# A nanobody against an SCO family protein

The target was an SCO family protein from a Saprospirales bacterium.

Target sequence: MNVKPILYLLFSIIALLTSCKPTVQHLPYLGSNKIVNGEEVRHQIRSFNYIDQDSLAFNADVLNGNIYLADFFFTSCPSICPRVMRNMLRVQKKYKDILNFKLVSFSLDPKRDTPARMKKYAENIGADLSMWHFVHGPKDSIMAIANEDYYVPAFEDPDAPGGFDHSGKLLLIDGNGHLRGFAEGTEDEDVTDFFNTIDALLAESK

Starting nanobody, numbered sequentially along the chain: QVQLVESGGGLVQVGGSLRLSCVVSGSVDNIIAMGWYRQAPGKRREMVADIMSPNFISYAGSVKGRFTISRDNAKKTSYLQMNNVKPEDTGVYYCRLVSKDNYWGQGTQVTVSS

The two are predicted to dock like this:
């Protein structure tokens, strides 16, 4: 009785099972390239120097090597923020065991949203502060990066609910600071589909 | 100094099509995004579509698959192609331009009739 054919068959079955993964698709790089000193440079989130909900230094270098989902909010937002945060909690739940994946929420209203206020807000919504950072910085600086780097329109508007006109977009940033995907954070199904995009980016980094 | 002028609004039958145009005049450096917003009677102004780049386009769920935004940077113009229009698409449509500042057009009325 020759056992070699049986061994090759078992090995082939195991190899086929381990090869069930789809071909990894590289996500596009989003945003407009810029010309810097005559050289085309891929769009990238700028360096910044802010603090988090614990008043600890929070800068782009803290995020280096991490994939993260960014949004812009304020705690007094009566309109879109409750739905956006509910969807961010769905993301938190799905990826809580992925150590190089973070959530980052920048406040557009730093006068009201002190670190302590944001920490209480985060605790009240059930945010896991080991993976989700609530960021405080100068208002004009945060609005500049929102509009220019993250492509989230954000402006003071006394006629807007809570005093700010802003988008509920969720932005997916890779470990090198490049914009790789987005979802409308107010659209539950768009965020559900977005899990496939996040999974694809995580697969690229392996 | 920067002005946004919408055109192409008007009356359209349910299931029909309409194309809105927004021309930017004046000097604007580093256009980050162009967009279309709408305000129905008694409702708040809402995003319809935003275009940041050819592969970064966002739509409201209610218009996805029916409306298409595009942008011609050489003409400093954005377009909103509205297909298969519904009564709930009725409203004033505003063009938006985002750069270092936030610019709005005067609005153009779209009325969908049966």
């Amino acid at each position: 009785m020759n056992v070699k054919p049986i061994l090759y068959l078992l090995f082939s079955i195991i190899a086929l099972l381990t090869s069930c993964k789809p071909t990894v698709q590289h996500l596009p790089y989003l945003g407009s390239n810029k010309i810097v000193n005559g050289e085309e440079v891929r769009h990238q989130i700028r360096s910044f120097n802010y603090i988090d909900q614990d008043s600890l230094a929070f800068n782009a270098d803290v995020l280096n090597g991490n994939i993260y989902l960014a949004d812009f909010f304020f705690t007094s937002c009566p309109s879109i923020c409750p739905r956006v945060m509910r969807n961010m909690l769905r993301v938190q739940k799905k990826y809580k065991d992925i150590l190089n994946f973070k959530l980052v929420s920048f406040s557009l209203d730093p006068k009201r949203d002190t670190p302590a206020r944001m920490k209480k807000y985060a605790e009240n919504i059930g945010a896991d502060l080991s993976m989700w950072h609530f960021v405080h910085g100068p208002k004009d600086s945060i609005m500049a990066i929102a509009n220019e780097d993250y492509y989230v329109p954000a402006f003071e508007d006394p006629d807007a609910p809570g005093g700010f006109d802003h988008s509920g977009k969720l932005l997916l940033i890779d470990g090198n600071g490049h914009l790789r995907g987005f979802a409308e954070g107010t659209e539950d199904e768009d965020v559900t589909d977005f899990f496939n995009t996040i999974d694809a980016l995580l697969a690229e980094s392996k | 100094q920067v002005q946004l002028v919408e055109s192409g609004g008007g009356l359209v039958q349910v299931g029909g099509s309409l194309r809105l145009s927004c021309v930017v005049s004046g000097s604007v450096d580093n256009i980050i995004a162009m967009g279309w917003y709408r305000q129905a009677p008694g409702k708040r102004r809402e995003m319809v579509a935003d275009i940041m780049s050819p592969n970064f386009i966002s739509y409201a769920g209610s218009v996805k698959g029916r409306f298409t935004i595009s942008r011609d940077n050489a003409k400093k113009t954005s377009y909103l192609q509205m297909n298969n229009v519904k009564p709930e698409d009725t409203g004033v449509y505003y063009c938006r331009l985002v750069s270092k500042d936030n610019y709005w057009g005067q609005g153009t009325q779209v009325t969908v009739s049966s």

All structures and changes in binding described here came from computation, not experiment.

## Arg96 in CDR3

Trial 1 changed the binder's Arg96 to Ile, and predicted binding was greatly reduced from the starting reference. Arg96 had formed a salt bridge with the target's Asp165, whereas the variant could not be placed reliably. A hydrocarbon side chain probably could not replace arginine's polar interactions.

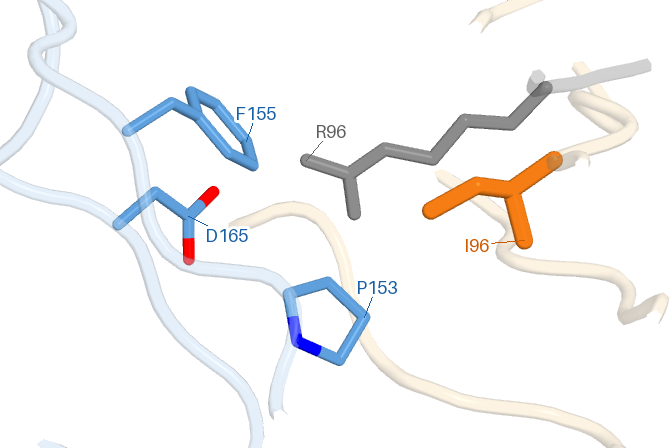
Arg96 to Ile near the target's Pro153, Phe155 and Asp165, with the old side chain gray, the new one orange and target residues blue. Dashes in these pictures mark polar contacts in a single prediction; only those that persist from model to model count as bonds in the text.

## The CDR2 loop

Trial 2 changed the binder's Met52 to Pro, which improved predicted binding and gave a new reference. Both residues lay against the target's Tyr151, so the gains appeared nearby. The binder's Ser53 now met the target's Gly31 and Ser32, and its Asn55 hydrogen-bonded to the backbone of target Tyr29. Proline restricts the backbone and may have held the loop in a suitable shape.

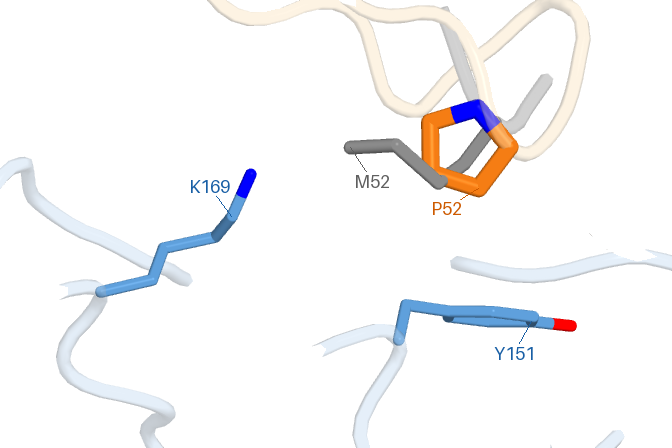
Met52 to Pro, with the target's Tyr151 and Lys169.

In trial 3, the binder's Phe56 to Trp sharply reduced predicted binding. Phe56 had occupied a largely hydrophobic patch formed by the target's Leu30, Tyr151, Lys169, Leu171, Leu179 and Phe182. Trp reached all but Leu30, and the binder's Ser58 lost a hydrogen bond to Lys169. The larger ring may have fitted poorly enough to disturb its neighbours.

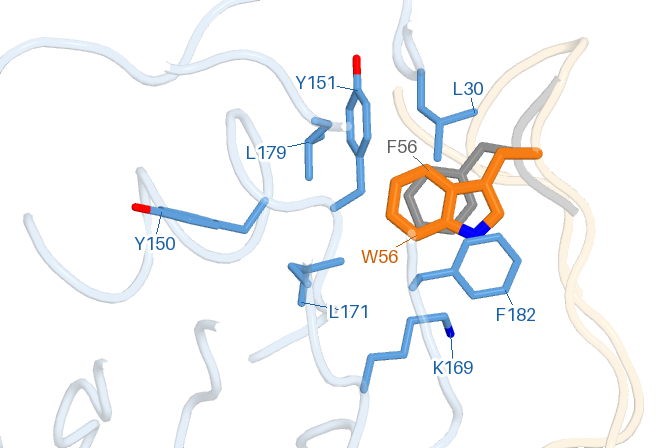
Phe56 to Trp among the target's Leu30, Tyr151, Lys169, Leu171, Leu179 and Phe182.

Trial 4 tested the binder's Ile57 to Tyr, and predicted binding was much reduced. Ile57 had only grazed the target's Phe182, and Tyr found no lasting partner. The binder's Asn55 left target Leu30, while its Phe56 and Ser58 lost target Lys169, suggesting an indirect effect on the loop.

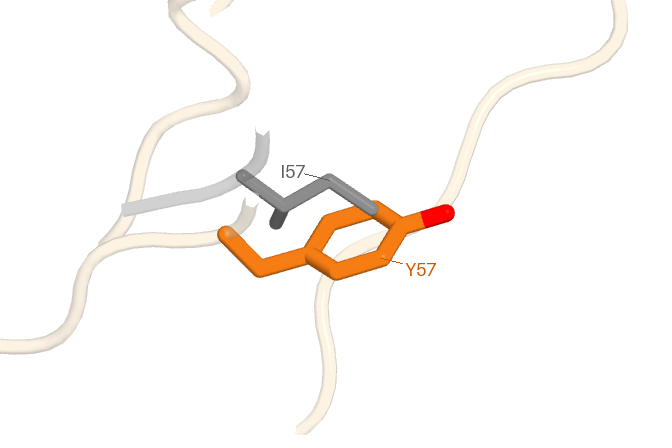
Ile57 to Tyr, with no target residue near enough to draw.

With the binder's Asn55 to Ile in trial 5, predicted binding was again greatly reduced. Asn55 had rested on the target's Leu30 and hydrogen-bonded to the backbone of Tyr29 and Gly31. The variant's position was uncertain, but a small polar amide plausibly suited this exposed backbone better than a branched hydrocarbon.

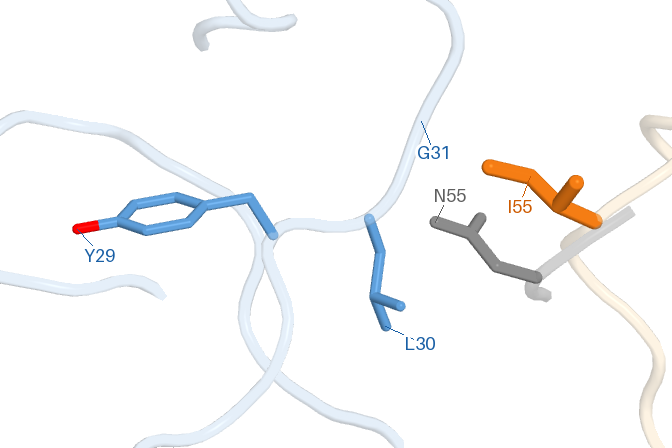
Asn55 to Ile beside the target's Tyr29, Leu30 and Gly31.

Trial 6 changed the binder's Ser53 to Asn and strongly reduced predicted binding. Ser had touched the target's Gly31 and Ser32, but Asn kept only Gly31. The binder's Asn55 lost its hydrogen bonds to the target backbone, and its Ser58 lost the one to target Lys169. The longer side chain may have pushed the loop out of position.

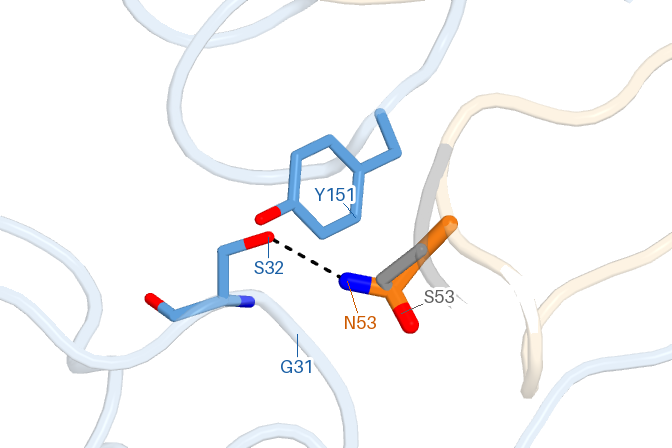
Ser53 to Asn, with the target's Gly31, Ser32 and Tyr151.

## CDR3 and CDR2 across the interface

Trial 7 changed the binder's Arg96 to Met, and predicted binding was heavily reduced. Met lay against the target's Pro153 in place of the salt bridge to Asp165. The binder's Trp104 gained target Phe155, but its Val98 lost that residue and its Ile32 lost target Asn147. As with Ile, nonpolar packing seemed a poor substitute for a polar side chain.

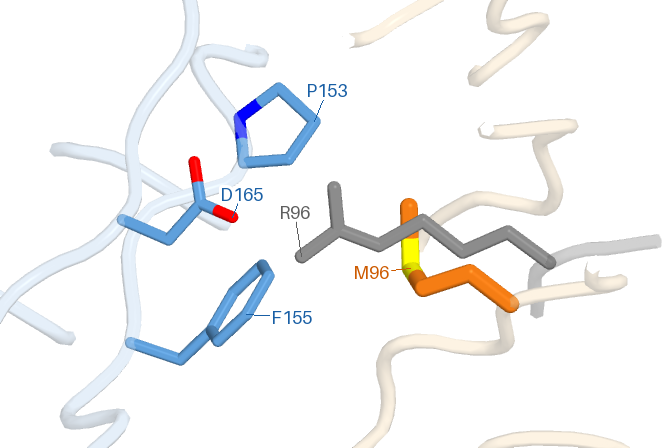
Arg96 to Met near the target's Pro153, Phe155 and Asp165.

Trial 8 combined the binder's Ser53 to Pro, Phe56 to Ile and Ile57 to Phe, with greatly reduced predicted binding. The edits replaced the residues facing the target's Gly31, Ser32 and hydrophobic patch. No dependable binding arrangement emerged, and no single edit could be blamed.

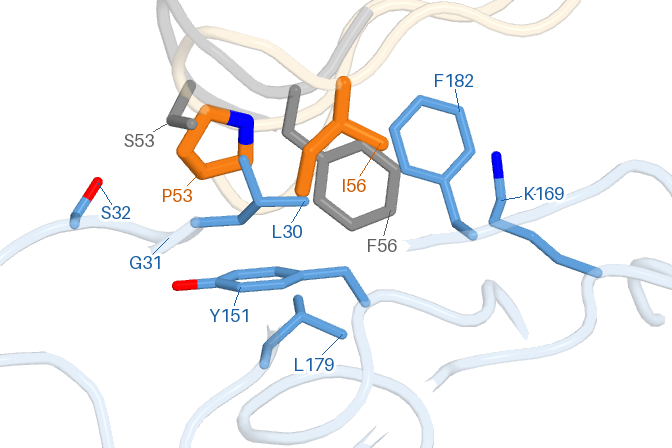
Phe56 to Ile and Ser53 to Pro, with target residues including Gly31, Ser32, Tyr151 and Phe182.

In trial 9, the binder's Ser53 to Thr, Phe56 to Met and Val98 to Phe together improved predicted binding, and this design became the reference. Thr53 kept the target's Gly31 and Ser32. The flexible Met56 kept target Leu30, Tyr151, Leu179 and Phe182 but gave up Lys169 and Leu171. In CDR3, Phe98 lay against target Asn147 and Glu148, where Val had touched Asn147, Pro153 and Phe155.

The binder's framework also engaged, with Tyr37 meeting target Phe155 and Arg45 forming a salt bridge to target Asp157. The binder's Arg96 traded its Asp165 salt bridge for a hydrogen bond to target Asn147, and its Asn55 lost the bond to target Tyr29. Neither lost interaction was therefore essential, and the gain could not be assigned to one edit.

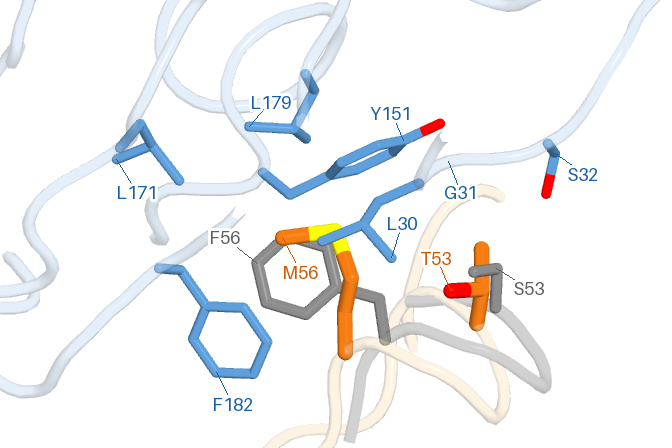
Phe56 to Met and Ser53 to Thr, with target residues including Leu30, Gly31, Ser32, Tyr151 and Phe182.

Trial 10 made the binder edits Pro52 to Leu, Asn55 to Thr and, in CDR3, Lys100 to Arg. Predicted binding was greatly reduced. Leu52 retained the target's Tyr151, Thr55 only brushed Leu30 and Phe182, and Arg100 lost lysine's faint contact with Glu148. The binder shifted, restoring its Arg96 salt bridge to target Asp165 but breaking the framework contacts of Tyr37 and Arg45. That salt bridge alone was evidently insufficient.

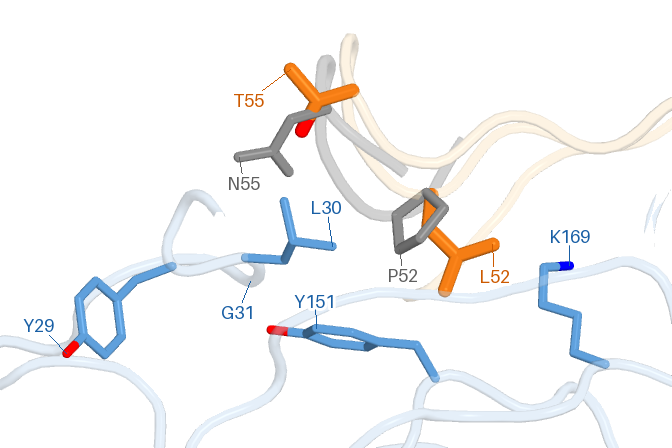
Asn55 to Thr and Pro52 to Leu, with the target's Tyr29, Leu30, Gly31, Tyr151 and Lys169.

## The binder residues around target Tyr151 and Leu30

Trial 11 changed the binder's Pro52 to Arg, Asn55 to Arg and Met56 to Tyr, and predicted binding was sharply reduced. The original residues had covered the target's Tyr151, Leu30, Leu179 and Phe182. Added bulk and charge may have been unwelcome on this nonpolar surface, though the modelled complex was too uncertain to tell.

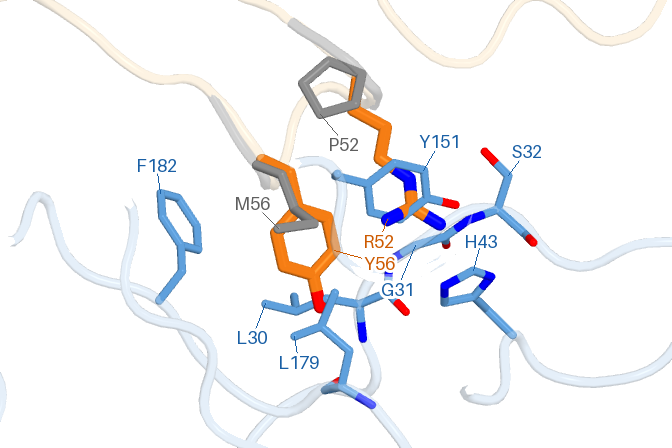
Met56 to Tyr and Pro52 to Arg, laid onto the reference pose near the target's Leu30, Tyr151, Leu179 and Phe182.

The binder's Pro52 to Phe, alone in trial 12, greatly reduced predicted binding. Phe kept the target's Tyr151 and added Asn147 and Pro153, but the binder's Ile32 lost Tyr151 and its Phe98 lost target Glu148. Proline's compact shape apparently mattered more than extra reach.

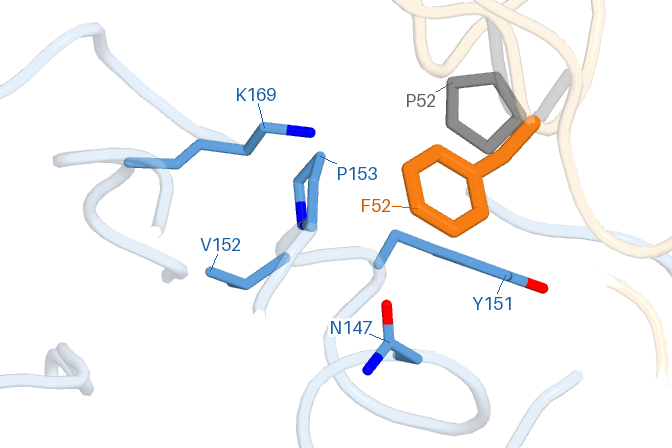
Pro52 to Phe, with target residues including Asn147, Tyr151 and Pro153.

Trial 13 combined the binder's Asn55 to Arg, Ile57 to Thr and Phe98 to Leu, leaving predicted binding much reduced. Arg55 exchanged packing on the target's Leu30 for a hydrogen bond to the Tyr29 backbone, and Thr57 stayed marginal at Phe182. Leu98 kept target Asn147 but not Glu148, and the binder's Arg96 lost target Pro153. Thinner packing may have contributed, but the edits were not separated.

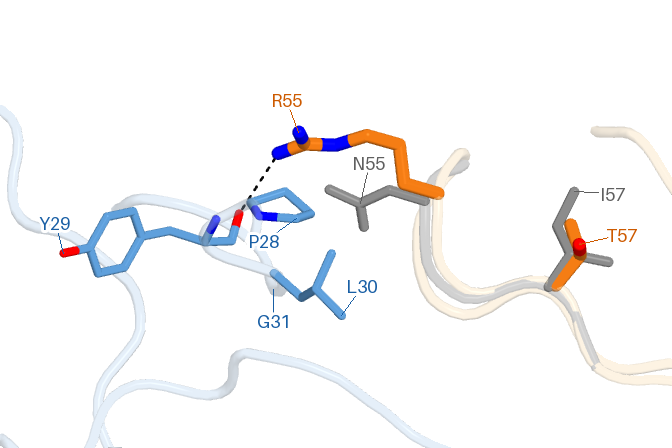
Asn55 to Arg and Ile57 to Thr, with the target's Pro28, Tyr29, Leu30 and Gly31.

## CDR1 and CDR3 at the target's Asn147 to Phe155 stretch

Trial 14 changed the binder's Ile32 to Leu, Arg96 to His and Phe98 to Leu. Predicted binding was essentially unchanged, and the reference stayed. In CDR1, Leu32 touched the target's Asn147 and Glu148 instead of Glu148 and Tyr151. His96 moved from target Asn147 and Pro153 to Phe155, while Leu98 moved from Asn147 and Glu148 to Pro153 and Phe155. The residues seemed to have traded partners while covering much the same surface.

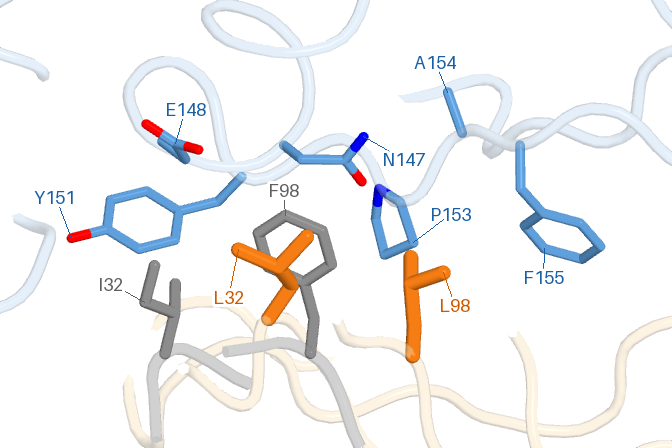
Phe98 to Leu and Ile32 to Leu, with target residues including Asn147, Glu148, Tyr151, Pro153 and Phe155.

In trial 15, the binder's Ile32 to Tyr, Asp50 to Gly and Arg96 to Gln greatly reduced predicted binding. The variant had no trustworthy placement. Glycine could not keep the salt bridge from Asp50 in CDR2 to the target's Lys169, a plausible cost, but the residues facing target Glu148, Tyr151 and Asn147 had changed too.

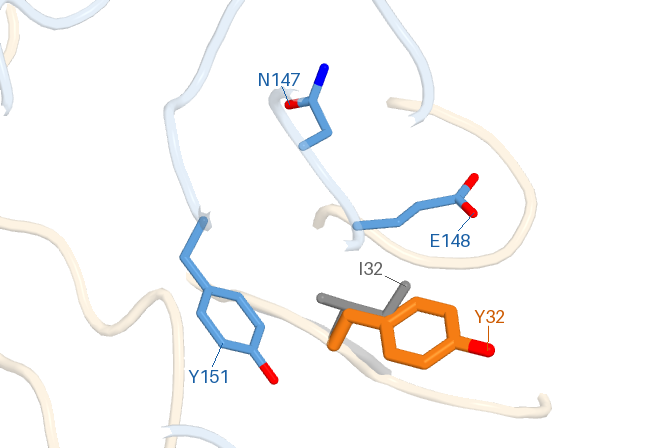
Ile32 to Tyr, laid onto the reference pose beside the target's Asn147, Glu148 and Tyr151.

Trial 16 changed the binder's Pro52 to Val, Phe98 to Tyr and Asn102 to Tyr, and predicted binding was strongly reduced. Val52 kept the target's Tyr151, while Tyr98 left Asn147 and Glu148 for Pro153. In CDR3, Tyr102 left target Phe155 to touch Asn147 and hydrogen-bond to the Ala154 backbone. The binder's Tyr37 lost Phe155 and its Thr53 lost target Gly31 and Ser32, losses that may have outweighed the new bond.

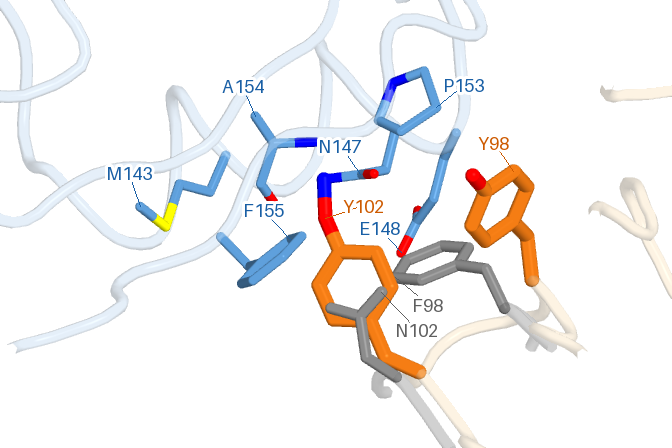
Asn102 to Tyr and Phe98 to Tyr, with target residues including Asn147, Glu148, Pro153, Ala154 and Phe155.

## The final interface

The best design came from trial 9 and carried Met52 to Pro, Ser53 to Thr, Phe56 to Met and Val98 to Phe. Its predicted binding was greatly improved over the start, with a confidently modelled interface.

Final sequence: QVQLVESGGGLVQVGGSLRLSCVVSGSVDNIIAMGWYRQAPGKRREMVADIPTPNMISYAGSVKGRFTISRDNAKKTSYLQMNNVKPEDTGVYYCRLFSKDNYWGQGTQVTVSS

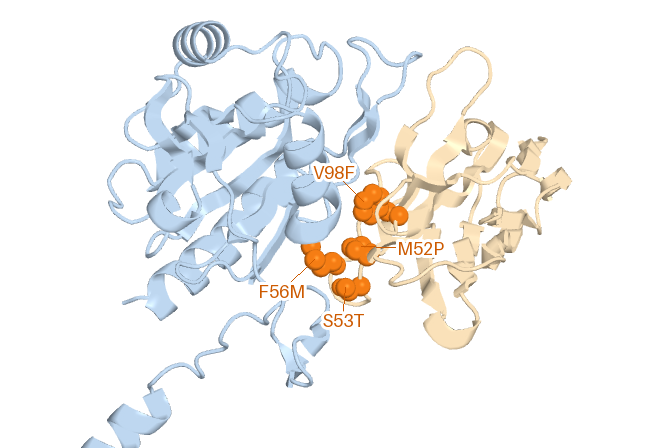
The final complex, with the target pale blue, the binder pale orange and side chains that differ from the start as orange spheres.

The predictions favored a compact CDR2, with binder Pro52 against the target's Tyr151, Ser or Thr at 53 against target Gly31 and Ser32, and Asn55 beside target Leu30. Binder position 56 suited Met or Phe on the target's hydrophobic patch, and Ile57 seemed worth keeping despite its slight contact.

They also favored hydrophobic residues at binder positions 32 and 98, along the target's Asn147 to Phe155 stretch, and Arg at 96, with His tolerated in one combination. The binder's Tyr37, Asn102 and Trp104 covered target Phe155. Salt bridges joined binder Asp50, Arg45 and Lys64 to target Lys169, Asp157 and Asp190, respectively, though none was tested alone.

The clearest things to avoid, by prediction, were Phe at binder position 52, Asn at 53, Ile at 55, Trp at 56, Tyr at 57, and Ile or Met at 96. Extra contacts from one side chain were of little value when its neighbours lost theirs.